The target was a bacterial antitoxin of the HicB family, part of a toxin-antitoxin system. Its binding site combined a stretch of beta sheet, the neighboring loops and one face of a helix.

Target sequence: MKFEDYPINLTPIPGEEGGGYMVTVPDLPGCLADGDTIEHAIEEAQDAFRAWIMAEQEDKGSVPAPRTYSGQFVQRIPKTLHARLAMRAASEGISLNQLAATFLTEGLARHPEQKFDD

Starting minibinder, 78 residues: MTAAELEERLSALGISAERVLAIAKKALGGKYSKEELIETVQLLMILARRKAKAQGASKEIINAIKKLTKKIGEEIWK

This is the structural model for those sequences.
């Protein structure tokens, strides 16, 4: 398995916590790294991945397969937000799932990434 | 370096699975979700690596912190 086969989460670290970026690998519990730039954080994540894989192979003789994206995920939201979404979807004559997908798509389009690769 | 020597050095830095979990739970208070615990532990382990690097810890010690992070992650995921 290669590092590129696993989905990663990239999260900015708040300035009061020292800033920079944290990379986590959701399919590999405890595989995480950080760096002051996105590139540095990804490089550190590759090193953390290698160490994680070595430890897992020593312990269990195999490693978890990377997950594919099914288009499904579970989100927990405040009850008031859930009610607002349900009421809005009903008024528009569409399912809650359809409305949520539309808002997520618009949100991604309105909020481009914070110059991760620029 | 032996596993026992590595564990002793991590303990001298204040880094052990039991201590990290205790600090995370105390910071979160009396009630928290599993997701909140995971996020807090992830941040604490990043901060631990940063402190160790700032104090000049060897790559061997940094790798030991990474292995400890995996162990803690597996305990929480259960």
């Amino acid at each position: 398995m290669k590092f590129e086969d696993y989905p990663i989460n990239l999260t900015p670290i708040p300035g009061e916590e020292g800033g920079g970026y944290m990379v986590t690998v959701p399919d590999l519990p405890g595989c995480l790294a950080d760096g002051d730039t996105i590139e540095h954080a990804i490089e550190e994540a590759q090193d953390a991945f290698r160490a994680w894989i070595m430890a897992e192979q020593e312990d269990k003789g195999s490693v978890p397969a990377p997950r594919t994206y099914s288009g499904q995920f579970v989100q927990r939201i405040p009850k008031t937000l859930h009610a607002r979404l349900a009421m809005r979807a009903a008024s528009e004559g569409i399912s809650l799932n359809q409305l949520a997908a539309t808002f997520l798509t618009e949100g991604l389009a309105r909020h481009p990434e914070q110059k991760f690769d620029d | 370096m032996t596993a026992a020597e590595l564990e002793e050095r991590l303990s001298a830095l204040g880094i052990s699975a039991e201590r990290v979990l205790a600090i995370a739970k105390k910071a979160l208070g009396g009630k928290y979700s599993k997701e909140e615990l995971i996020e807090t532990v992830q941040l604490l382990m990043i901060l631990a690596r940063r402190k160790a690097k700032a104090q000049g810890a060897s790559k061997e010690i940094i790798n030991a912190i990474k292995k400890l992070t995996k162990k803690i992650g597996e305990e929480i995921w259960k």

On the target, the strands supplied nonpolar Met22, Leu32 and Ala33 along with Thr24 and acidic Asp34. One loop carried Glu17 to Gly19, and another Pro29 and Gly30. The helix presented Ala48 and Trp52 between acidic Glu44 and Glu56. The binder met this surface with its third and fourth helices. All structures and binding changes described here were predicted by computation, and none was observed in an experiment.

The first variant, Lys66Arg in the binder's fourth helix, improved predicted binding. Lysine had rested against target Ala48. Arginine kept that contact, reached Asp47 and formed a salt bridge with Glu44. Binder Arg49 also traded a hydrogen bond to the target's Leu32 backbone for salt bridges with Asp34 and Glu44. Arginine's longer reach and broad charged tip may have suited this acidic region, and the variant became the running best.

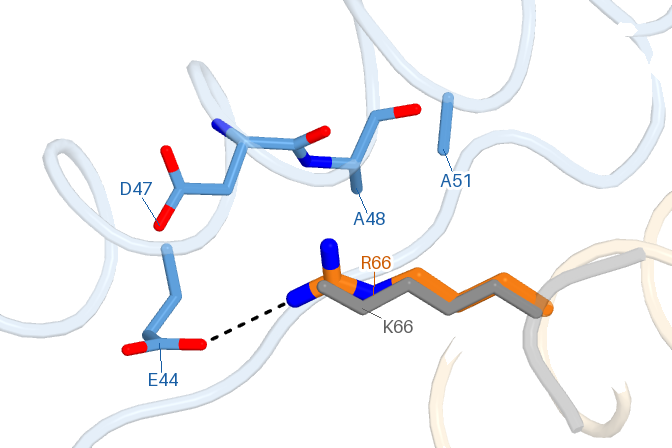
Lys66Arg, with the old side chain in gray, the new one in orange, and target Glu44, Asp47, Ala48 and Ala51 in blue. Each close-up shows one of several predicted models, with close polar atoms joined by dashes; the text goes by what most predictions agree on, which may be fewer bonds.

Trp77Arg, near the end of the same helix, gave weaker predicted binding and was set aside. Both side chains touched target Pro29, though binder Arg50 lost a hydrogen bond to the target's Gly18 backbone. A charged group was probably a poorer partner for the nonpolar proline ring.

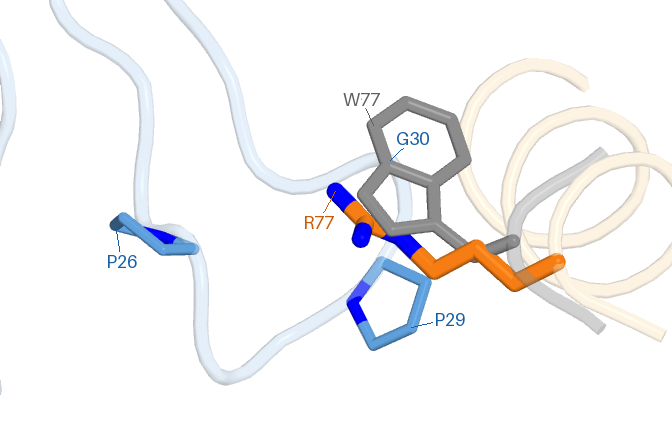
Trp77Arg beside target Pro26, Pro29 and Gly30.

In the binder's third helix, Gln42Glu was disfavored by the calculation. Glutamate kept glutamine's contact with target Leu32 and added Thr24. The two side chains have nearly the same shape, so the likely cost was placing a negative charge against a leucine on an already acidic target.

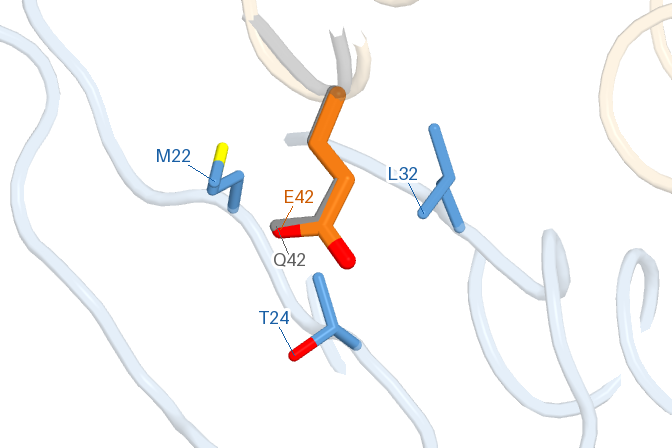
Gln42Glu with target Met22, Thr24 and Leu32, the old binder laid onto the new pose.

Trp77Val left predicted binding essentially unchanged, and tryptophan stayed. The much smaller valine still reached target Pro29. Taken with the arginine result, this suggested that nonpolar character mattered more here than a large ring.

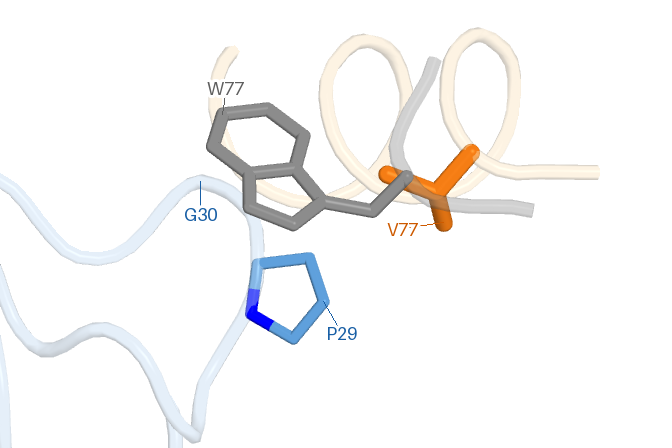
Trp77Val beside target Pro29 and Gly30.

Lys70Asp, in the binder's fourth helix, caused a large predicted loss. Lysine had lain along target Trp52, Ala55 and Glu56, forming a salt bridge with the glutamate. The variant could not be placed reliably on the target, so its contacts were unknown. A short, acidic side chain would be expected to lose the charge pairing and might repel Glu56.

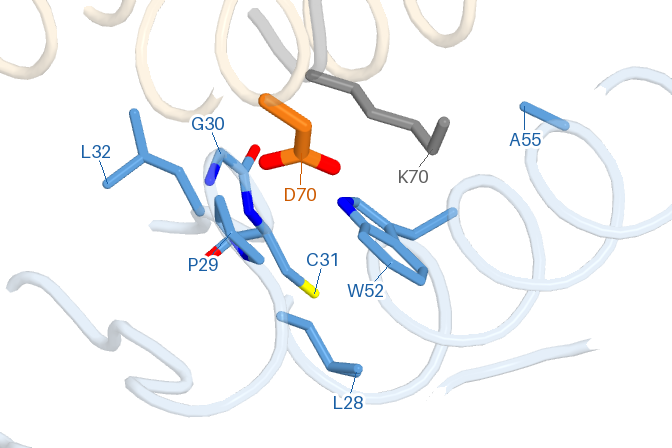
Lys70Asp laid onto the earlier design's pose, with the target's Leu28 to Leu32 segment, Trp52 and Ala55.

With Arg49Ile in the binder's third helix, predicted affinity rose. Arginine had formed salt bridges with target Asp34 and Glu44, whereas isoleucine only grazed Leu32 and Asp34. Binder Arg66 lost its bridge to Glu44 as well. However, binder Gln42, Ile46 and Leu47 gained contacts with target Thr24, Ala33 and Glu17, respectively. Better seating of the whole helix may have outweighed the lost charge pairs. The swap joined Lys66Arg in the running best.

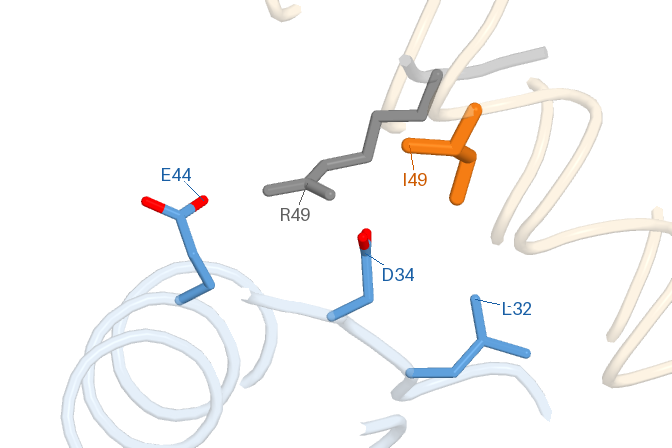
Arg49Ile with target Leu32, Asp34 and Glu44.

Gly73Ile, in the binder's fourth helix, made predicted binding stronger. Glycine had made no lasting contact with the target, while isoleucine settled against Pro29, although binder Thr69 lost touch with target Leu32. The new side chain probably filled an empty nonpolar space, and replacing glycine may also have steadied the helix. This swap was carried forward too.

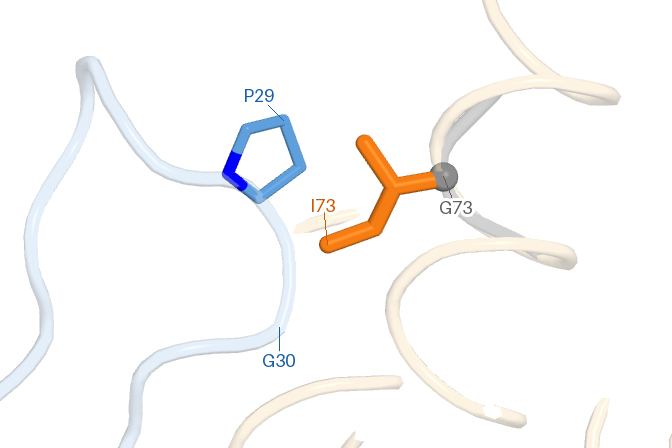
Gly73Ile beside target Pro29 and Gly30.

Arg66Lys, which restored the binder's original residue, reduced predicted binding. In the running best, arginine now donated a hydrogen bond to the target's Leu32 backbone and leaned on Ala48. Lysine kept only the hydrogen bond, and binder Lys53 lost its salt bridge with target Glu44. Arginine was thus preferred even without a Glu44 bridge of its own, so that bridge alone could not explain its advantage.

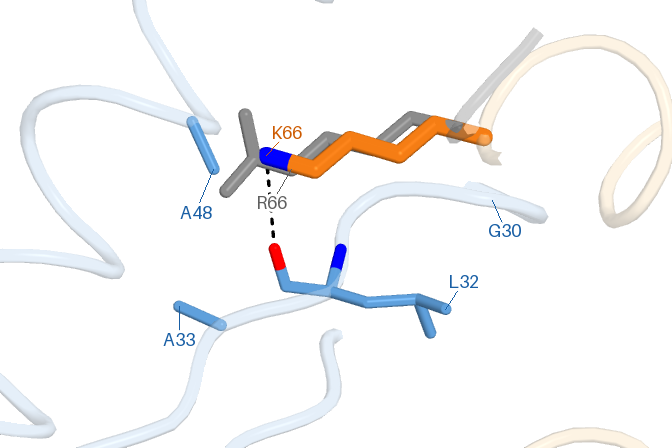
Arg66Lys with target Gly30, Leu32, Ala33 and Ala48.

At the same position, Arg66Tyr was strongly disfavored by the calculation. Tyrosine formed a hydrogen bond with target Glu44 and touched Asp47, Ala48 and Ala51, but gave up the bond to the Leu32 backbone. Binder Gln42 and Lys70 also lost contact with target Thr24 and Pro29, respectively. The bulky, neutral ring may have shifted the binder toward the target's helix at the expense of the strand and loop.

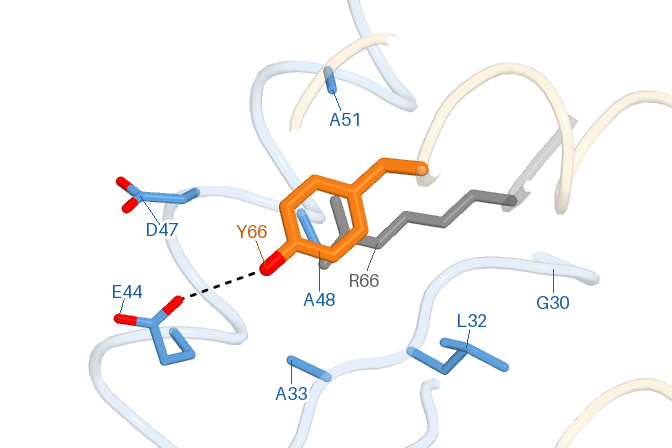
Arg66Tyr with target Leu32, Glu44, Asp47, Ala48 and Ala51.

Predicted affinity fell with Arg50Thr in the binder's third helix. Arginine had tied together two parts of the target, through a salt bridge with Asp34 and hydrogen bonds to the backbone of Glu17 and Gly19. Threonine made only a hydrogen bond to Asp34 and was apparently too short to reach the loop. Binder Lys53 picked up a salt bridge with Asp34, but this did not make up the difference.

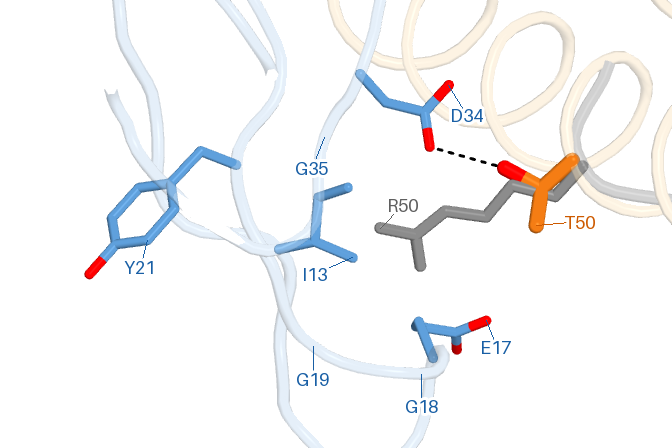
Arg50Thr with the target's Glu17 to Gly19 loop and Asp34.

Ile73Met brought a predicted loss. Both binder side chains lay against target Pro29, so the contacts did not explain the result. One possibility was that flexible methionine cost more to hold in place than branched isoleucine.

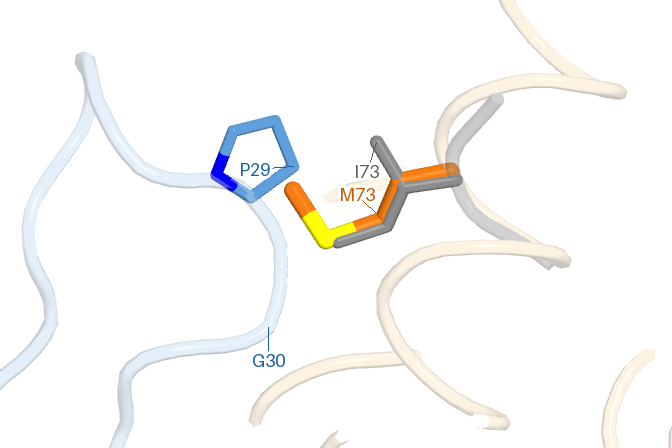
Ile73Met beside target Pro29 and Gly30.

Predicted binding was much weaker with Lys70Trp. In the running best, lysine touched target Pro29 and Trp52 and paired with Glu56, despite the nearby positive charge of target Lys60. Tryptophan kept the nonpolar contacts and added Leu28, but the salt bridge disappeared, and binder Gln42 came away from target Leu32. Extra nonpolar surface seemed unable to replace a slender chain with a positive tip.

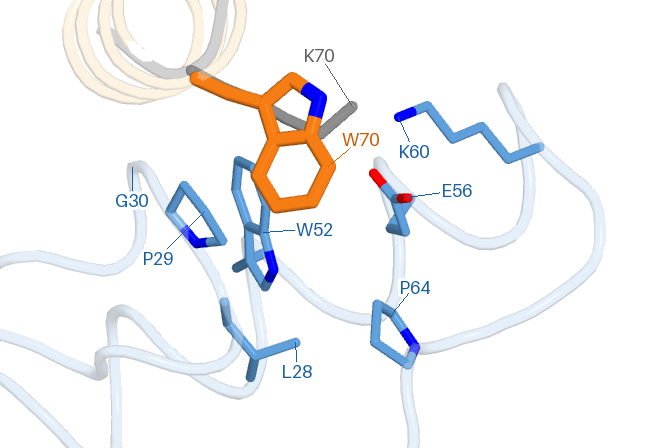
Lys70Trp with target Leu28, Pro29, Trp52, Glu56 and Lys60.

Arg50Val, in the binder's third helix, weakened predicted binding. Valine still touched target Asp34 but could offer neither arginine's salt bridge nor its hydrogen bonds to the Glu17 and Gly19 backbone. Binder Lys53 again paired with Asp34, while binder Ile46 drew away from it. As with threonine, the missing length and charge were the likely cause.

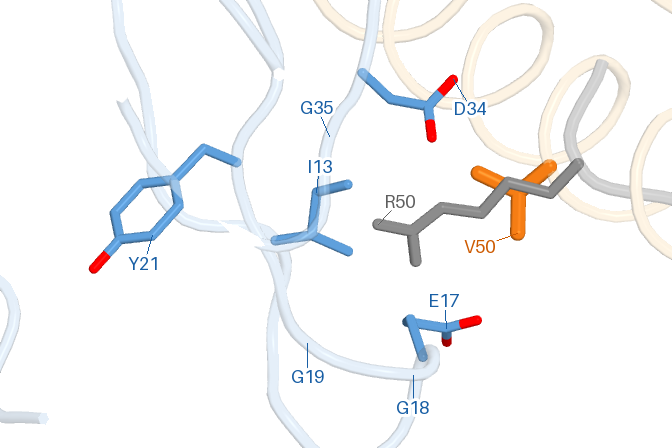
Arg50Val with the target's Glu17 to Gly19 loop and Asp34.

Glu74Ala, in the binder's fourth helix, made no appreciable difference to predicted binding and was not kept. Glutamate only brushed target Lys60 in the running best, and alanine had no consistent partner. With its starting salt bridge to Lys60 already gone, glutamate probably had little left to contribute.

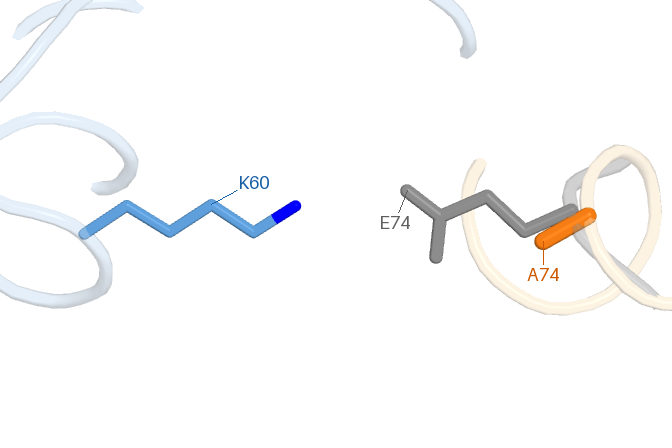
Glu74Ala with target Lys60.

Lys70Asp, tried again on the updated running best, sharply reduced predicted binding. This time aspartate could be placed, touching target Trp52 and forming hydrogen bonds with it and with the Gly30 backbone. However, lysine's attraction to target Glu56 was replaced by two negative charges close together. That reversal probably dominated, even though binder Lys67 gained a salt bridge with Glu56.

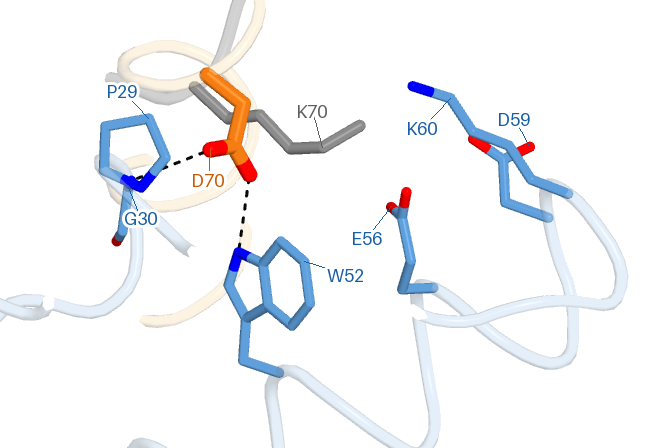
Lys70Asp with target Pro29, Gly30, Trp52, Glu56 and Lys60.

Gln42Gly, in the binder's third helix, produced a large predicted loss. Glutamine had covered target Thr24 and Leu32, whereas glycine scarcely reached Leu32. Removing the side chain probably left a gap over the sheet and may have loosened the helix.

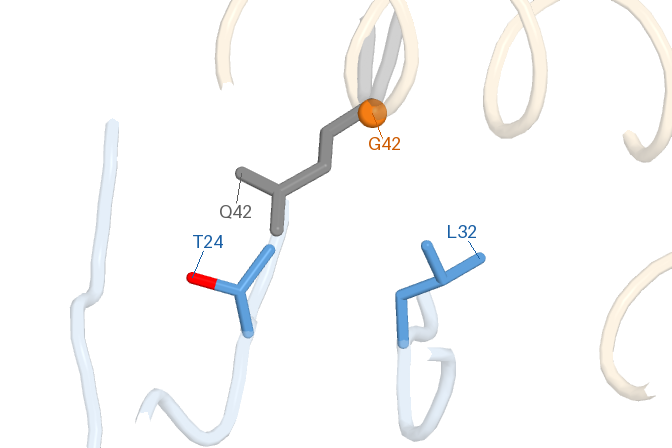
Gln42Gly with target Thr24 and Leu32.

Predicted binding was about the same with Lys53Arg, further along that helix, so lysine stayed. Arginine kept the salt bridge with target Glu44 and added one with Asp34. The extra pairing may have been worth little because binder Arg50 already engaged that aspartate.

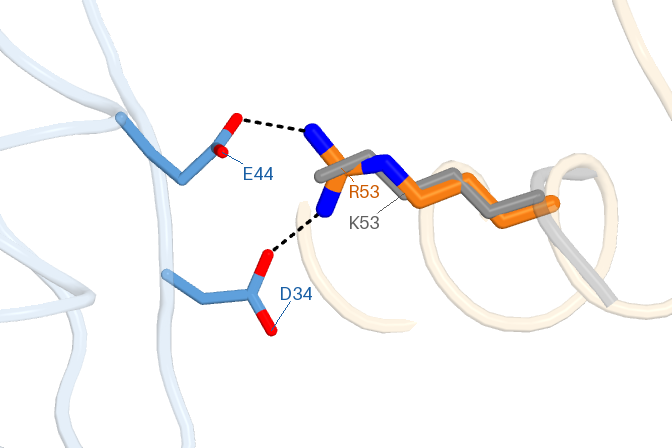
Lys53Arg with target Asp34 and Glu44.

The best design overall was Arg49Ile/Lys66Arg/Gly73Ile. Its predicted binding was far stronger than that of the starting design, and its interface was modelled with confidence.

Final sequence: MTAAELEERLSALGISAERVLAIAKKALGGKYSKEELIETVQLLMILAIRKAKAQGASKEIINAIRKLTKKIIEEIWK

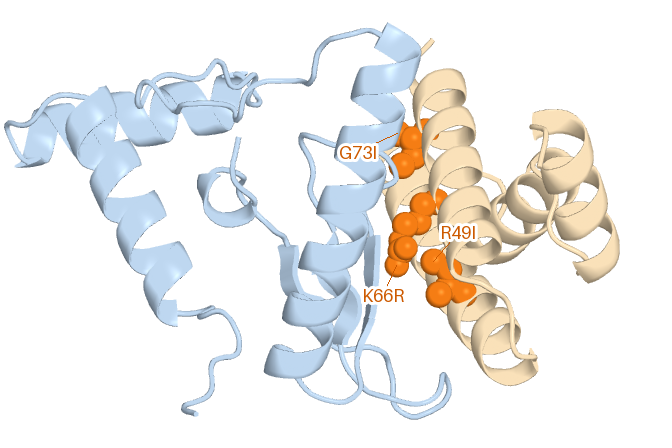
The whole final complex, with the target in pale blue, the binder in pale orange and the side chains of Arg49Ile/Lys66Arg/Gly73Ile as orange spheres.

Taken together, the predictions favored a binder that covered the target's nonpolar patches with uncharged side chains and reached its acidic residues with long, positive ones. In the binder's third helix, Gln42 lay over target Thr24 and Leu32, and Ile46, which was never varied, sat across the sheet. Arg50 linked target Asp34 to the loop backbone, and either lysine or arginine at position 53 paired with target Glu44. Positive charge was not preferred everywhere, since isoleucine outranked arginine at position 49. In the fourth helix, the calculation favored Arg66 against target Leu32 and Ala48, Lys70 along target Trp52 to Glu56, and Ile73 on target Pro29. Position 77 accepted tryptophan or valine, and position 74 tolerated alanine.

The predictions argued most strongly against glycine at binder position 42, tyrosine at 66, and aspartate or tryptophan at 70. They also disfavored a negative charge at 42, short side chains at 50, lysine at 66, methionine at 73 and arginine at 77.